Reading a nanobody interface on a Pseudomonas DUF2188 protein

The starting design is a nanobody that lies across a helix and a neighbouring strand of its target, a DUF2188 domain-containing protein from Pseudomonas.

Target sequence: MSGNYPFVVHYRLHGQAHSVEVESASEAFTPSQARTHVESLHTSVNSSDITDISVSAGQQGGPSEPGHKQAS

Starting nanobody: QVQLQESGGGLVQAGGSLRLTCALSERVSSIAVMGWFRQPPGKEREFVASLLLEGGVTHYTDSVKGRFTISRDNAENTLYLQMNSLKTEDTAVYYCAAFEYSYSRGGIEVSYWGQGTQVTVSS

Predicted structure:
């Protein structure tokens, strides 16, 4: 099955916060992989325009995540 | 040098399925991401799906989640887009893209585009 491990990538682009849901075939998903992935989504921006990259585990059938103040 | 060739487009009724194929003319070890974009009539090209080759990480635009699946054949330099439950709003020219590291950008960017394949979904 492709895409078995959900993650959320958080980042800023031109100062505005973004998040994207991704699925990985591996339990390991690094900030370096996340940067590469996010850069492919924004084909006309420089790498330096994407800042504050962080990765969190995706939701797997539980209730909504508690508080948002932990992400950055 | 490297060429991407899309195929599998055509006319299909809403609710139907199509499978797009993107063949690379040669193996390129520096490609890190492959993806699909589409240009609906009268609109700008928009992101559809991407696959990070290391780790098999995928992302989809919201309007296709659960209906489209991006995948690749490890042995054959081929990227696929399986499109199920097609809607009239999926009508577009679909482009395959491959991304390499760019020292001038200081990051990853599209190095190769295909010529596009037309997908038309009729009601």
């Amino acid at each position: 099955m492709s895409g078995n491990y959900p993650f959320v990538v958080h980042y800023r682009l031109h100062g505005q916060a973004h998040s994207v849901e991704v699925e990985s075939a591996s339990e390991a998903f690094t900030p370096s992989q996340a940067r590469t992935h996010v850069e492919s989504l924004h084909t006309s921006v420089n790498s330096s325009d994407i800042t504050d990259i962080s990765v969190s585990a995706g939701q797997q059938g539980g209730p909504s995540e508690p508080g948002h103040k932990q992400a950055s | 040098q490297v060429q991407l060739q899309e195929s599998g487009g055509g006319l299909v009724q809403a609710g139907g399925s199509l499978r797009l194929t993107c063949a690379l003319s040669e193996r390129v070890s520096s490609i890190a991401v492959m993806g699909w974009f589409r240009q609906p009539p009268g609109k700008e090209r928009e992101f559809v799906a991407s696959l990070l080759l290391e780790g098999g990480v995928t992302h989809y635009t919201d309007s296709v989640k659960g209906r489209f699946t991006i995948s690749r054949d490890n042995a054959e330099n081929t990227l696929y887009l399986q499109m199920n439950s097609l809607k009239t709003e999926d009508t577009a020219v679909y482009y395959c893209a491959a991304f390499e590291y760019s020292y001038s950008r200081g990051g990853i960017e599209v190095s190769y585009w295909g010529q596009g394949t037309q997908v038309t979904v009729s009601s």

Numbering runs sequentially along each chain, with no antibody scheme. The binder's CDR2 follows the target strand from Val20 to Ser24 and reaches helix residues Gln33, Thr36 and His37. CDR3 covers the target from Glu39 to Ser47, and framework Lys65 forms a salt bridge with target Glu21. All structures and binding effects here are computed, not measured.

Each step mutates the parent sequence, the best design so far, and is judged against it. Mutated residues are always the binder's, and the partners they touch are the target's.

1. Q: Val33 in CDR1 rests against target Ser40. Is Val33→Leu predicted to strengthen or weaken binding? A: Predicted to weaken it. No reliable bound arrangement emerges, so the new contacts are unknown. The longer leucine may crowd the helix.

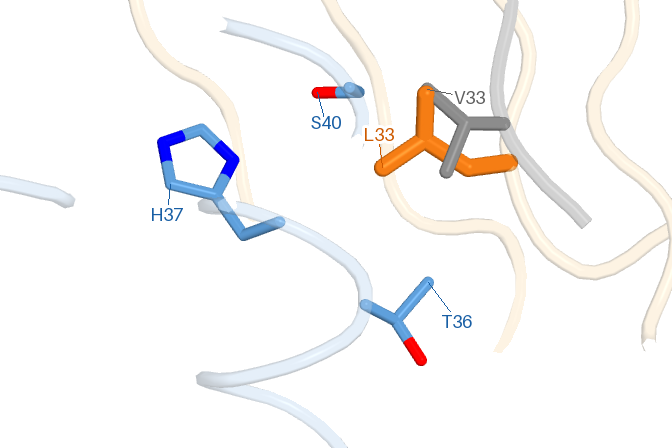
Val33→Leu near target Thr36, His37 and Ser40, with the old side chain gray, the new one orange and target residues blue. Only one of the repeated predictions is pictured each time, with dashes for its possible hydrogen bonds; some don't hold up in repeat predictions, and the text doesn't count them.

2. Q: Ser50 hydrogen-bonds to target His37, the backbones of Glu54 and Gly106 bond to Gln33 and Ser47, and Gly107 grazes Glu39 and Ser47. Are Ser50→Ala, Glu54→Asp, Gly106→His and Gly107→Asn together expected to increase affinity? A: No; a decrease is expected, and the binder's placement is uncertain. Losing a hydroxyl or the flexible glycines could matter, but their effects cannot be separated.

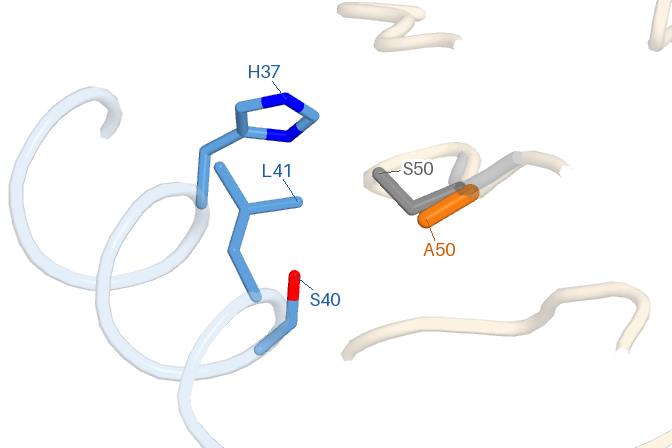
Ser50→Ala beside target His37, Ser40 and Leu41.

3. Q: Thr58 pairs backbone to backbone with target Glu23. Is Thr58→Ser likely to gain or lose affinity? A: Likely neither; predicted affinity holds, and the parent sequence stays. Serine keeps the main-chain bond, which suggests that threonine's methyl group adds little.

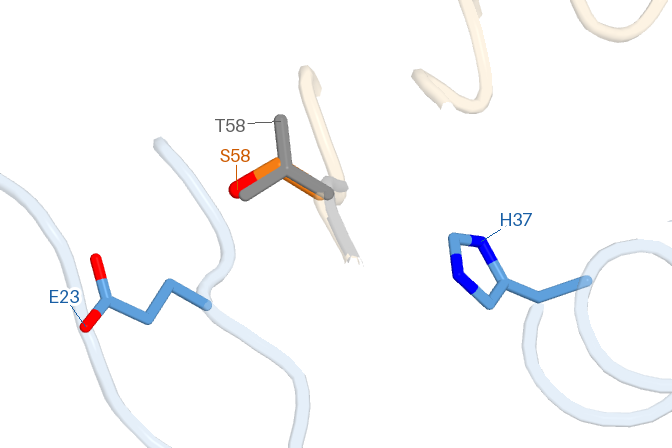
Thr58→Ser with target Glu23 and His37.

4. Q: Ala32 brushes target Thr36, while His59 lies against Val20, His37 and Leu41 and bonds to the Glu21 backbone. Do Ala32→Asn and His59→Glu weaken predicted binding? A: Yes, they do, leaving no dependable model of the complex. A carboxylate probably suits this largely nonpolar patch beside Glu21 poorly, though Asn32 may share the blame.

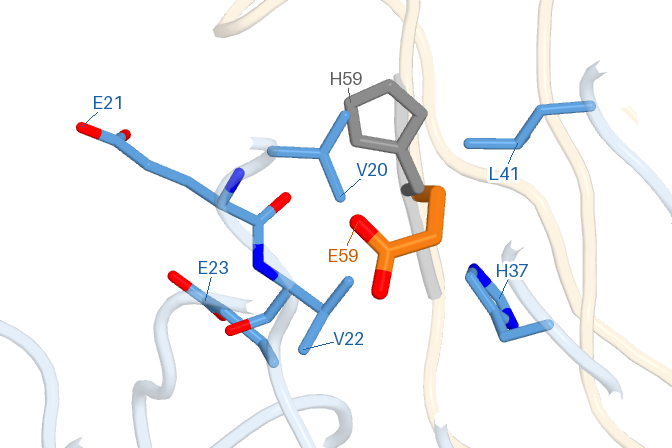
His59→Glu, laid onto the earlier design's pose, among target Val20, Glu21, Val22, His37 and Leu41.

5. Q: Val57 nestles among target Val22, Ser24, Phe29 and His37, and Ala32 just reaches Thr36. What is the predicted effect of Ala32→Pro with Val57→Glu? A: Negative. The variant finds no convincing fit. Burying a charge at 57 could be costly, and proline could distort CDR1.

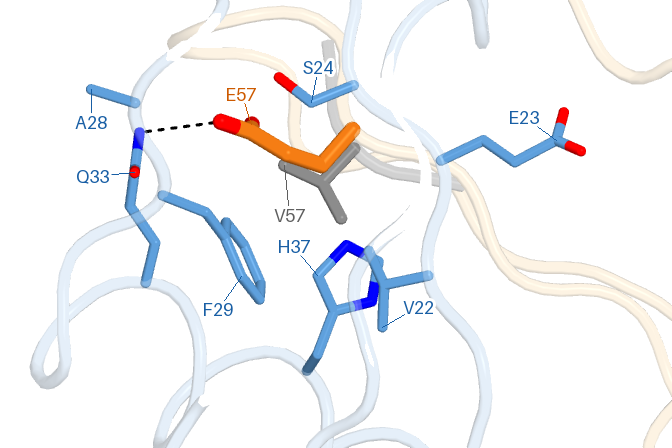
Val57→Glu among target Val22, Ser24, Phe29 and His37.

6. Q: Ile108 in CDR3 leans on target Glu39 and bonds to it through its own backbone. Should Ile108→Met go into the affinity-maturation round? A: Yes; it is predicted to boost binding and enters the parent sequence. Methionine touches both Glu39 and Ser40, and Gly106 gains a main-chain pairing with Ser47. Ser50's bond and Val57's contact with His37 drop out, as does Arg105's bond to Val45. An unbranched, flexible side chain may follow the helix surface better.

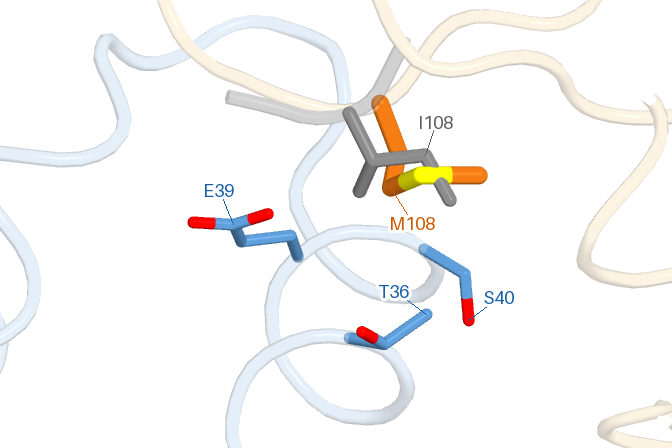
Ile108→Met beside target Thr36, Glu39 and Ser40.

7. Q: His59 touches target Val20, Glu21 and His37, Phe99 covers Ser40 and Thr43, Tyr101 has no steady partner, and Met108 meets Glu39 and Ser40. Are His59→Tyr, Phe99→Ala, Tyr101→Thr and Met108→Leu predicted to strengthen or weaken binding? A: Predicted to weaken it. Tyr59 adds Val22 and Leu41, and Leu108 adds Thr36, but Ala99 loses touch with the target. The Lys65 salt bridge also goes, along with hydrogen bonds from Gly56 to Ala25 and from Thr58's side chain to Glu23. These losses plausibly outweigh the new packing.

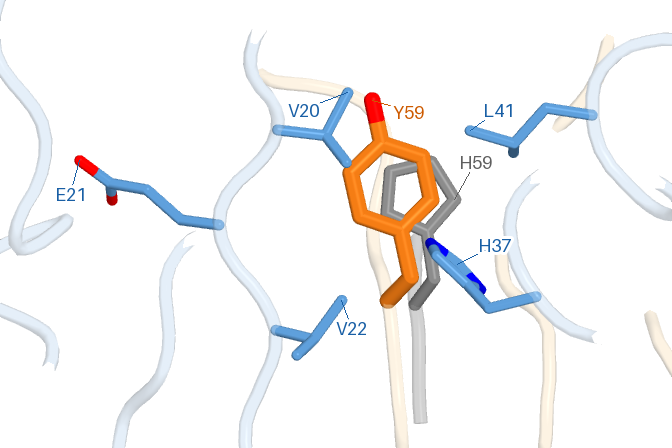
His59→Tyr among target Val20, Glu21, Val22, His37 and Leu41.

8. Q: Thr58 holds the backbone of target Glu23 through both its main chain and its side chain. Is Thr58→Asp expected to increase affinity? A: No; a large decrease is expected, with no trustworthy bound structure. Since serine was tolerated, the likely trouble is a negative charge next to Glu23.

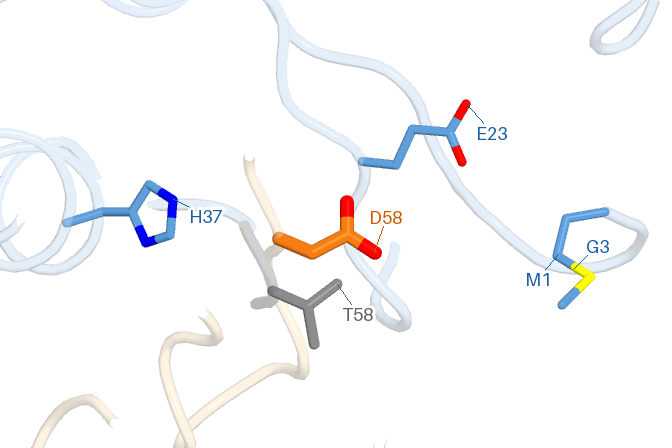
Thr58→Asp with target Met1, Gly3, Glu23 and His37.

9. Q: Glu54 touches and bonds to target Gln33, while Gly55's backbone bonds to Ser24 and Ala25. Is Glu54→Tyr with Gly55→Val likely to gain or lose affinity? A: Likely to lose a great deal; the prediction settles on no clear complex. This turn may need backbone angles that glycine adopts easily and valine resists, although the bulky tyrosine could also interfere.

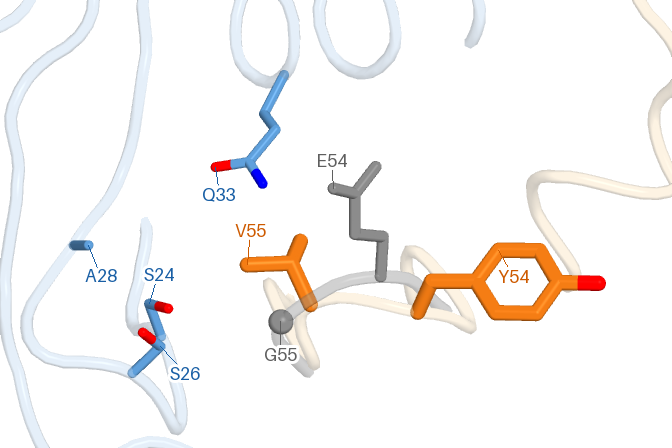
Glu54→Tyr and Gly55→Val near target Ser24, Ser26, Ala28 and Gln33.

10. Q: Ser50 now only skims target His37, Leu51 has no regular partner, Leu52 lies on Gln33 and Thr36, and Glu54 contacts Gln33. Do Ser50→Lys, Leu51→Ser, Leu52→Val and Glu54→Gln weaken predicted binding? A: Yes, severely, and the docking becomes unreliable. Lysine may be too long for its space, while the smaller residues at 51 and 52 may undermine the loop and its hold on the helix.

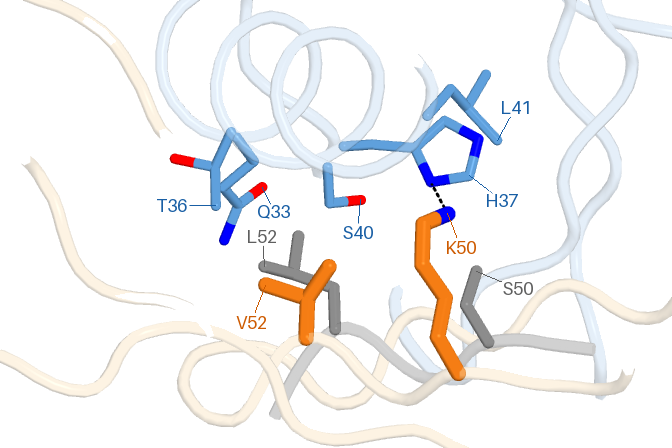
Ser50→Lys and Leu52→Val facing target Gln33, Thr36, His37, Ser40 and Leu41.

11. Q: Ser50 sits at the edge of target His37, and Gly56, Thr58 and Gly106 pair with the backbones of Ala25, Glu23 and Ser47. What is the predicted effect of Ser50→Leu, Gly56→Arg, Thr58→Arg and Gly106→His? A: Negative. Yet Leu50 contacts His37, Ser40 and Leu41, Arg56 rests on Ala25, and Arg58 adds a bond to Asn4. The main-chain bonds at 56 and 106 disappear, with His106 only brushing the target. The contacts do not single out a cause.

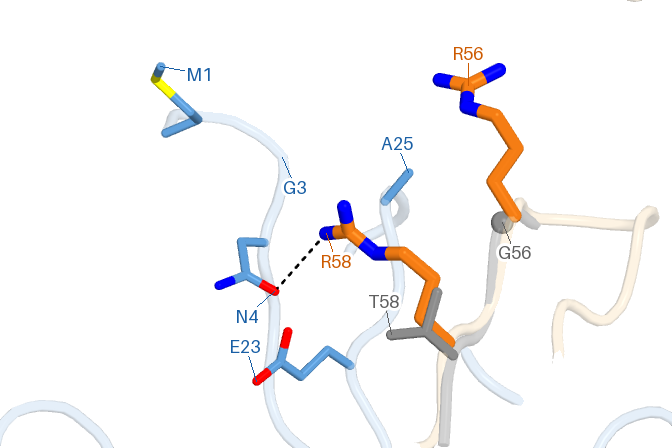
Gly56→Arg and Thr58→Arg near target Asn4, Glu23 and Ala25.

12. Q: Phe99 covers target Ser40 and Thr43, Gly107 grazes Ser47, Met108 meets Glu39 and Ser40, and Glu109 skims Thr43. Should Phe99→Ala, Gly107→Lys, Met108→Leu and Glu109→Ser go into the maturation round? A: No; they are predicted to undermine binding badly, and no credible complex results. Ala99 and Leu108 also appeared in step 7, so both are suspects, particularly the removal of the aromatic ring.

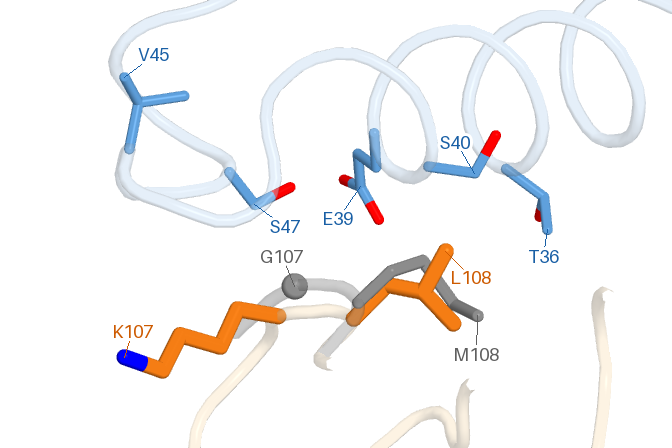
Gly107→Lys and Met108→Leu near target Thr36, Glu39, Ser40, Val45 and Ser47.

13. Q: Gly56 pairs with the backbone of target Ala25, and Thr58 with that of Glu23. Are Gly56→Phe and Thr58→Lys predicted to strengthen or weaken binding? A: Predicted to strengthen it, and both join the parent sequence. Phe56 lies against Ala25 in place of the backbone bond, and Lys58 keeps the main-chain pairing. Added nonpolar contact or a positive charge near Glu23 may help, but no salt bridge appears and neither mutation is tested alone.

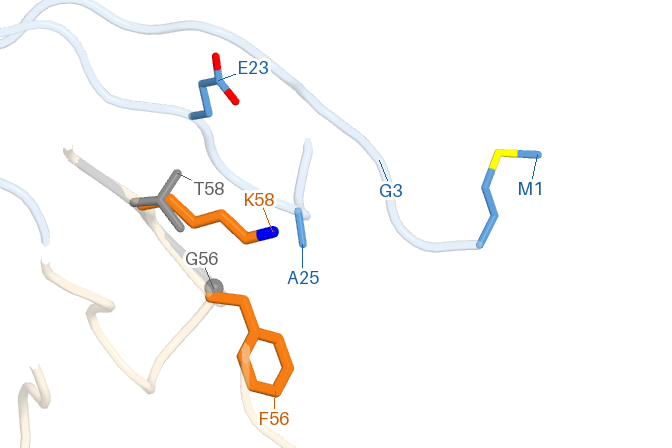
Gly56→Phe and Thr58→Lys with target Met1, Gly3, Glu23 and Ala25.

14. Q: Glu109 makes only glancing contact with target Thr43. Is Glu109→Ser expected to increase affinity? A: No; no real change is expected, so Glu109 stays. Serine touches Thr43 just as lightly, which suggests a peripheral position.

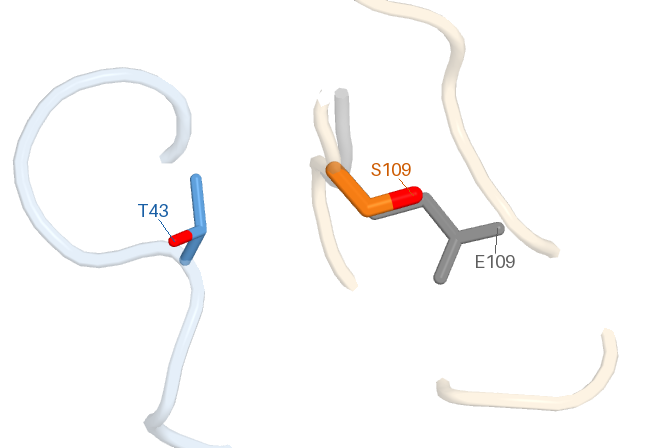
Glu109→Ser beside target Thr43.

15. Q: Gly107 lightly touches target Glu39 and Ser47. Is Gly107→Ser likely to gain or lose affinity? A: Likely to gain, by the prediction, and it is carried forward. Ser107 settles against Ser44, Met108 pairs with the Ser44 backbone, and Tyr101 now reaches Glu39 and Ser47. A small side chain seems to reseat CDR3 as a whole.

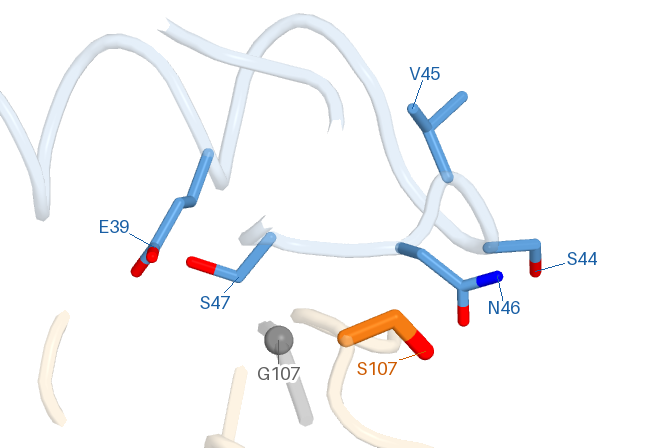
Gly107→Ser near target Glu39, Ser44, Val45, Asn46 and Ser47.

16. Q: His59 lies against target Val20, His37 and Leu41 and bonds to the Glu21 backbone. Does His59→Leu weaken predicted binding? A: Yes, sharply. Leucine touches Val22 and Leu41 but gives up Val20, His37 and the hydrogen bond. Met108 gains Thr36, while the new contacts of Tyr101 and Ser107 vanish. In this parent sequence, the swap seems to disturb the fit as far away as CDR3.

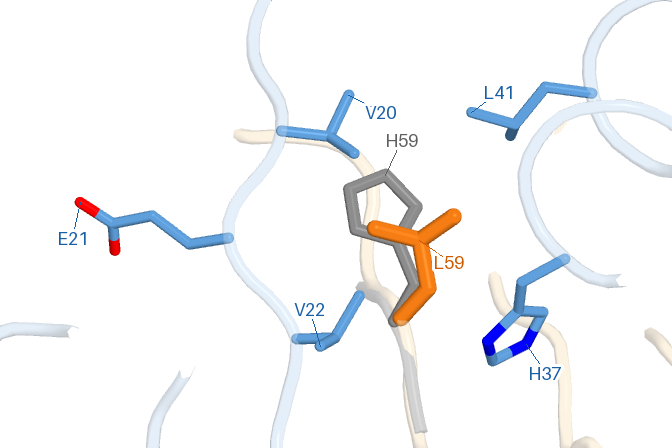
His59→Leu among target Val20, Glu21, Val22, His37 and Leu41.

17. Q: Val57 sits among target Val22, Ser24, Phe29 and His37. What is the predicted effect of Val57→Ser? A: Neutral, so the parent sequence stands. Serine keeps Ser24 and Phe29 and hydrogen-bonds to His37 through side chain and backbone, while Tyr60 gains Glu23. The Val22 contact goes, as do the bonds from Glu54 to Gln33 and Gly55 to Ala25. Gains and losses appear to cancel.

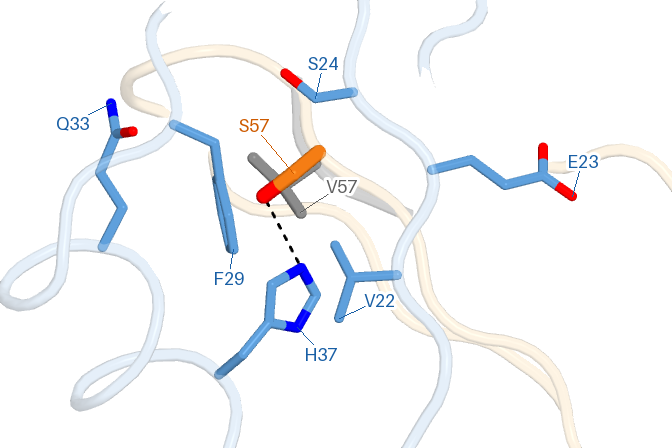
Val57→Ser among target Val22, Ser24, Phe29 and His37.

18. Q: Glu54 contacts target Gln33, Val57 and His59 share the surface from Val20 to Leu41, and Ser107 rests on Ser44. Should Glu54→Asp, Val57→Ser, His59→Leu and Ser107→Gly go into the maturation round? A: Yes; together they are predicted to boost binding, and all are kept. Ser57 bonds to His37, and Leu59 now reaches Val20, Val22, His37 and Leu41. Asp54 and Gly107 touch the target only faintly. Phe37 gains Thr43, and Phe47 and Ser50 gain Ser40, while Val33, Gly55 and Tyr101 lose Ser40, Ala25 and Glu39 respectively. Shrinking 57 may let leucine settle in, but no single mutation can take the credit.

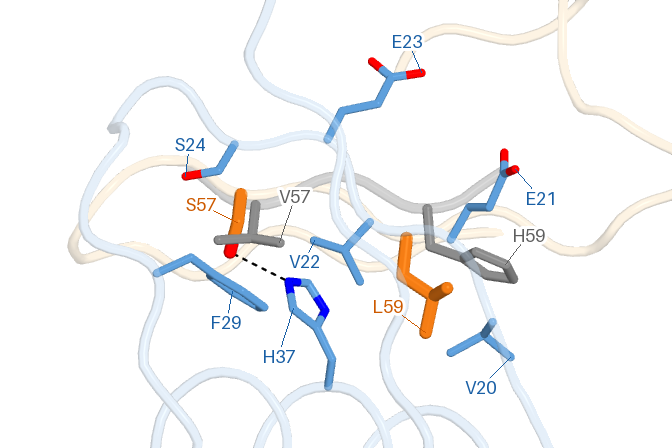
Val57→Ser and His59→Leu with target Val20, Val22, Ser24, Phe29 and His37.

The design from step 18 is the best overall, with a confidently modelled interface and far better predicted binding than the start. It carries Glu54→Asp, Gly56→Phe, Val57→Ser, Thr58→Lys, His59→Leu and Ile108→Met, with glycine restored at 107.

Final nanobody: QVQLQESGGGLVQAGGSLRLTCALSERVSSIAVMGWFRQPPGKEREFVASLLLDGFSKLYTDSVKGRFTISRDNAENTLYLQMNSLKTEDTAVYYCAAFEYSYSRGGMEVSYWGQGTQVTVSS

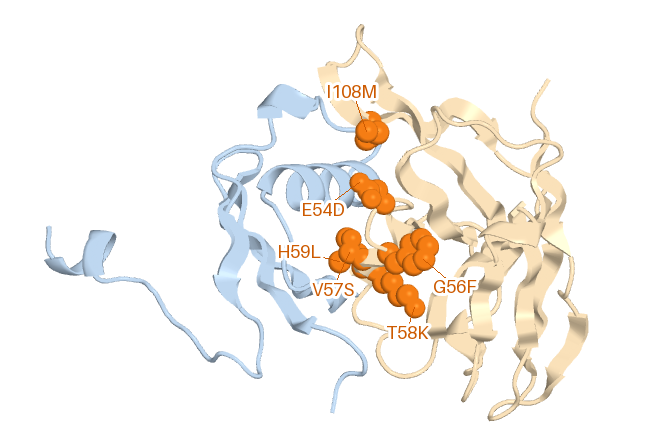
The final complex, with the target pale blue, the binder pale orange and side chains that differ from the start as orange spheres.

What does this target want from a binder? Along its strand, the predictions favor main-chain pairing between binder position 58 and target Glu23, with threonine, serine or lysine there, and a salt bridge from binder Lys65 to Glu21. Around target His37, they favor small hydrogen-bonding residues at binder 50 and 57, with leucine at 52. Leucine at 59 covers the target's nonpolar patch, but is favored only alongside the other mutations of step 18.

Further along the helix, the predictions favor the binder's aromatic Phe37, Phe47 and Phe99 over target Ser40, Leu41 and Thr43, and a flexible methionine at 108 near Thr36 and Glu39. Binder Arg105 and Gly106 hold target Val45 and Ser47, with glycine or serine following at 107.

They disfavor aspartate at binder 58 and leucine at 33. On the weaker evidence of combined mutations, they also argue against glutamate at 57 or 59, bulk at 50, 55 or 106, and removing the ring of Phe99.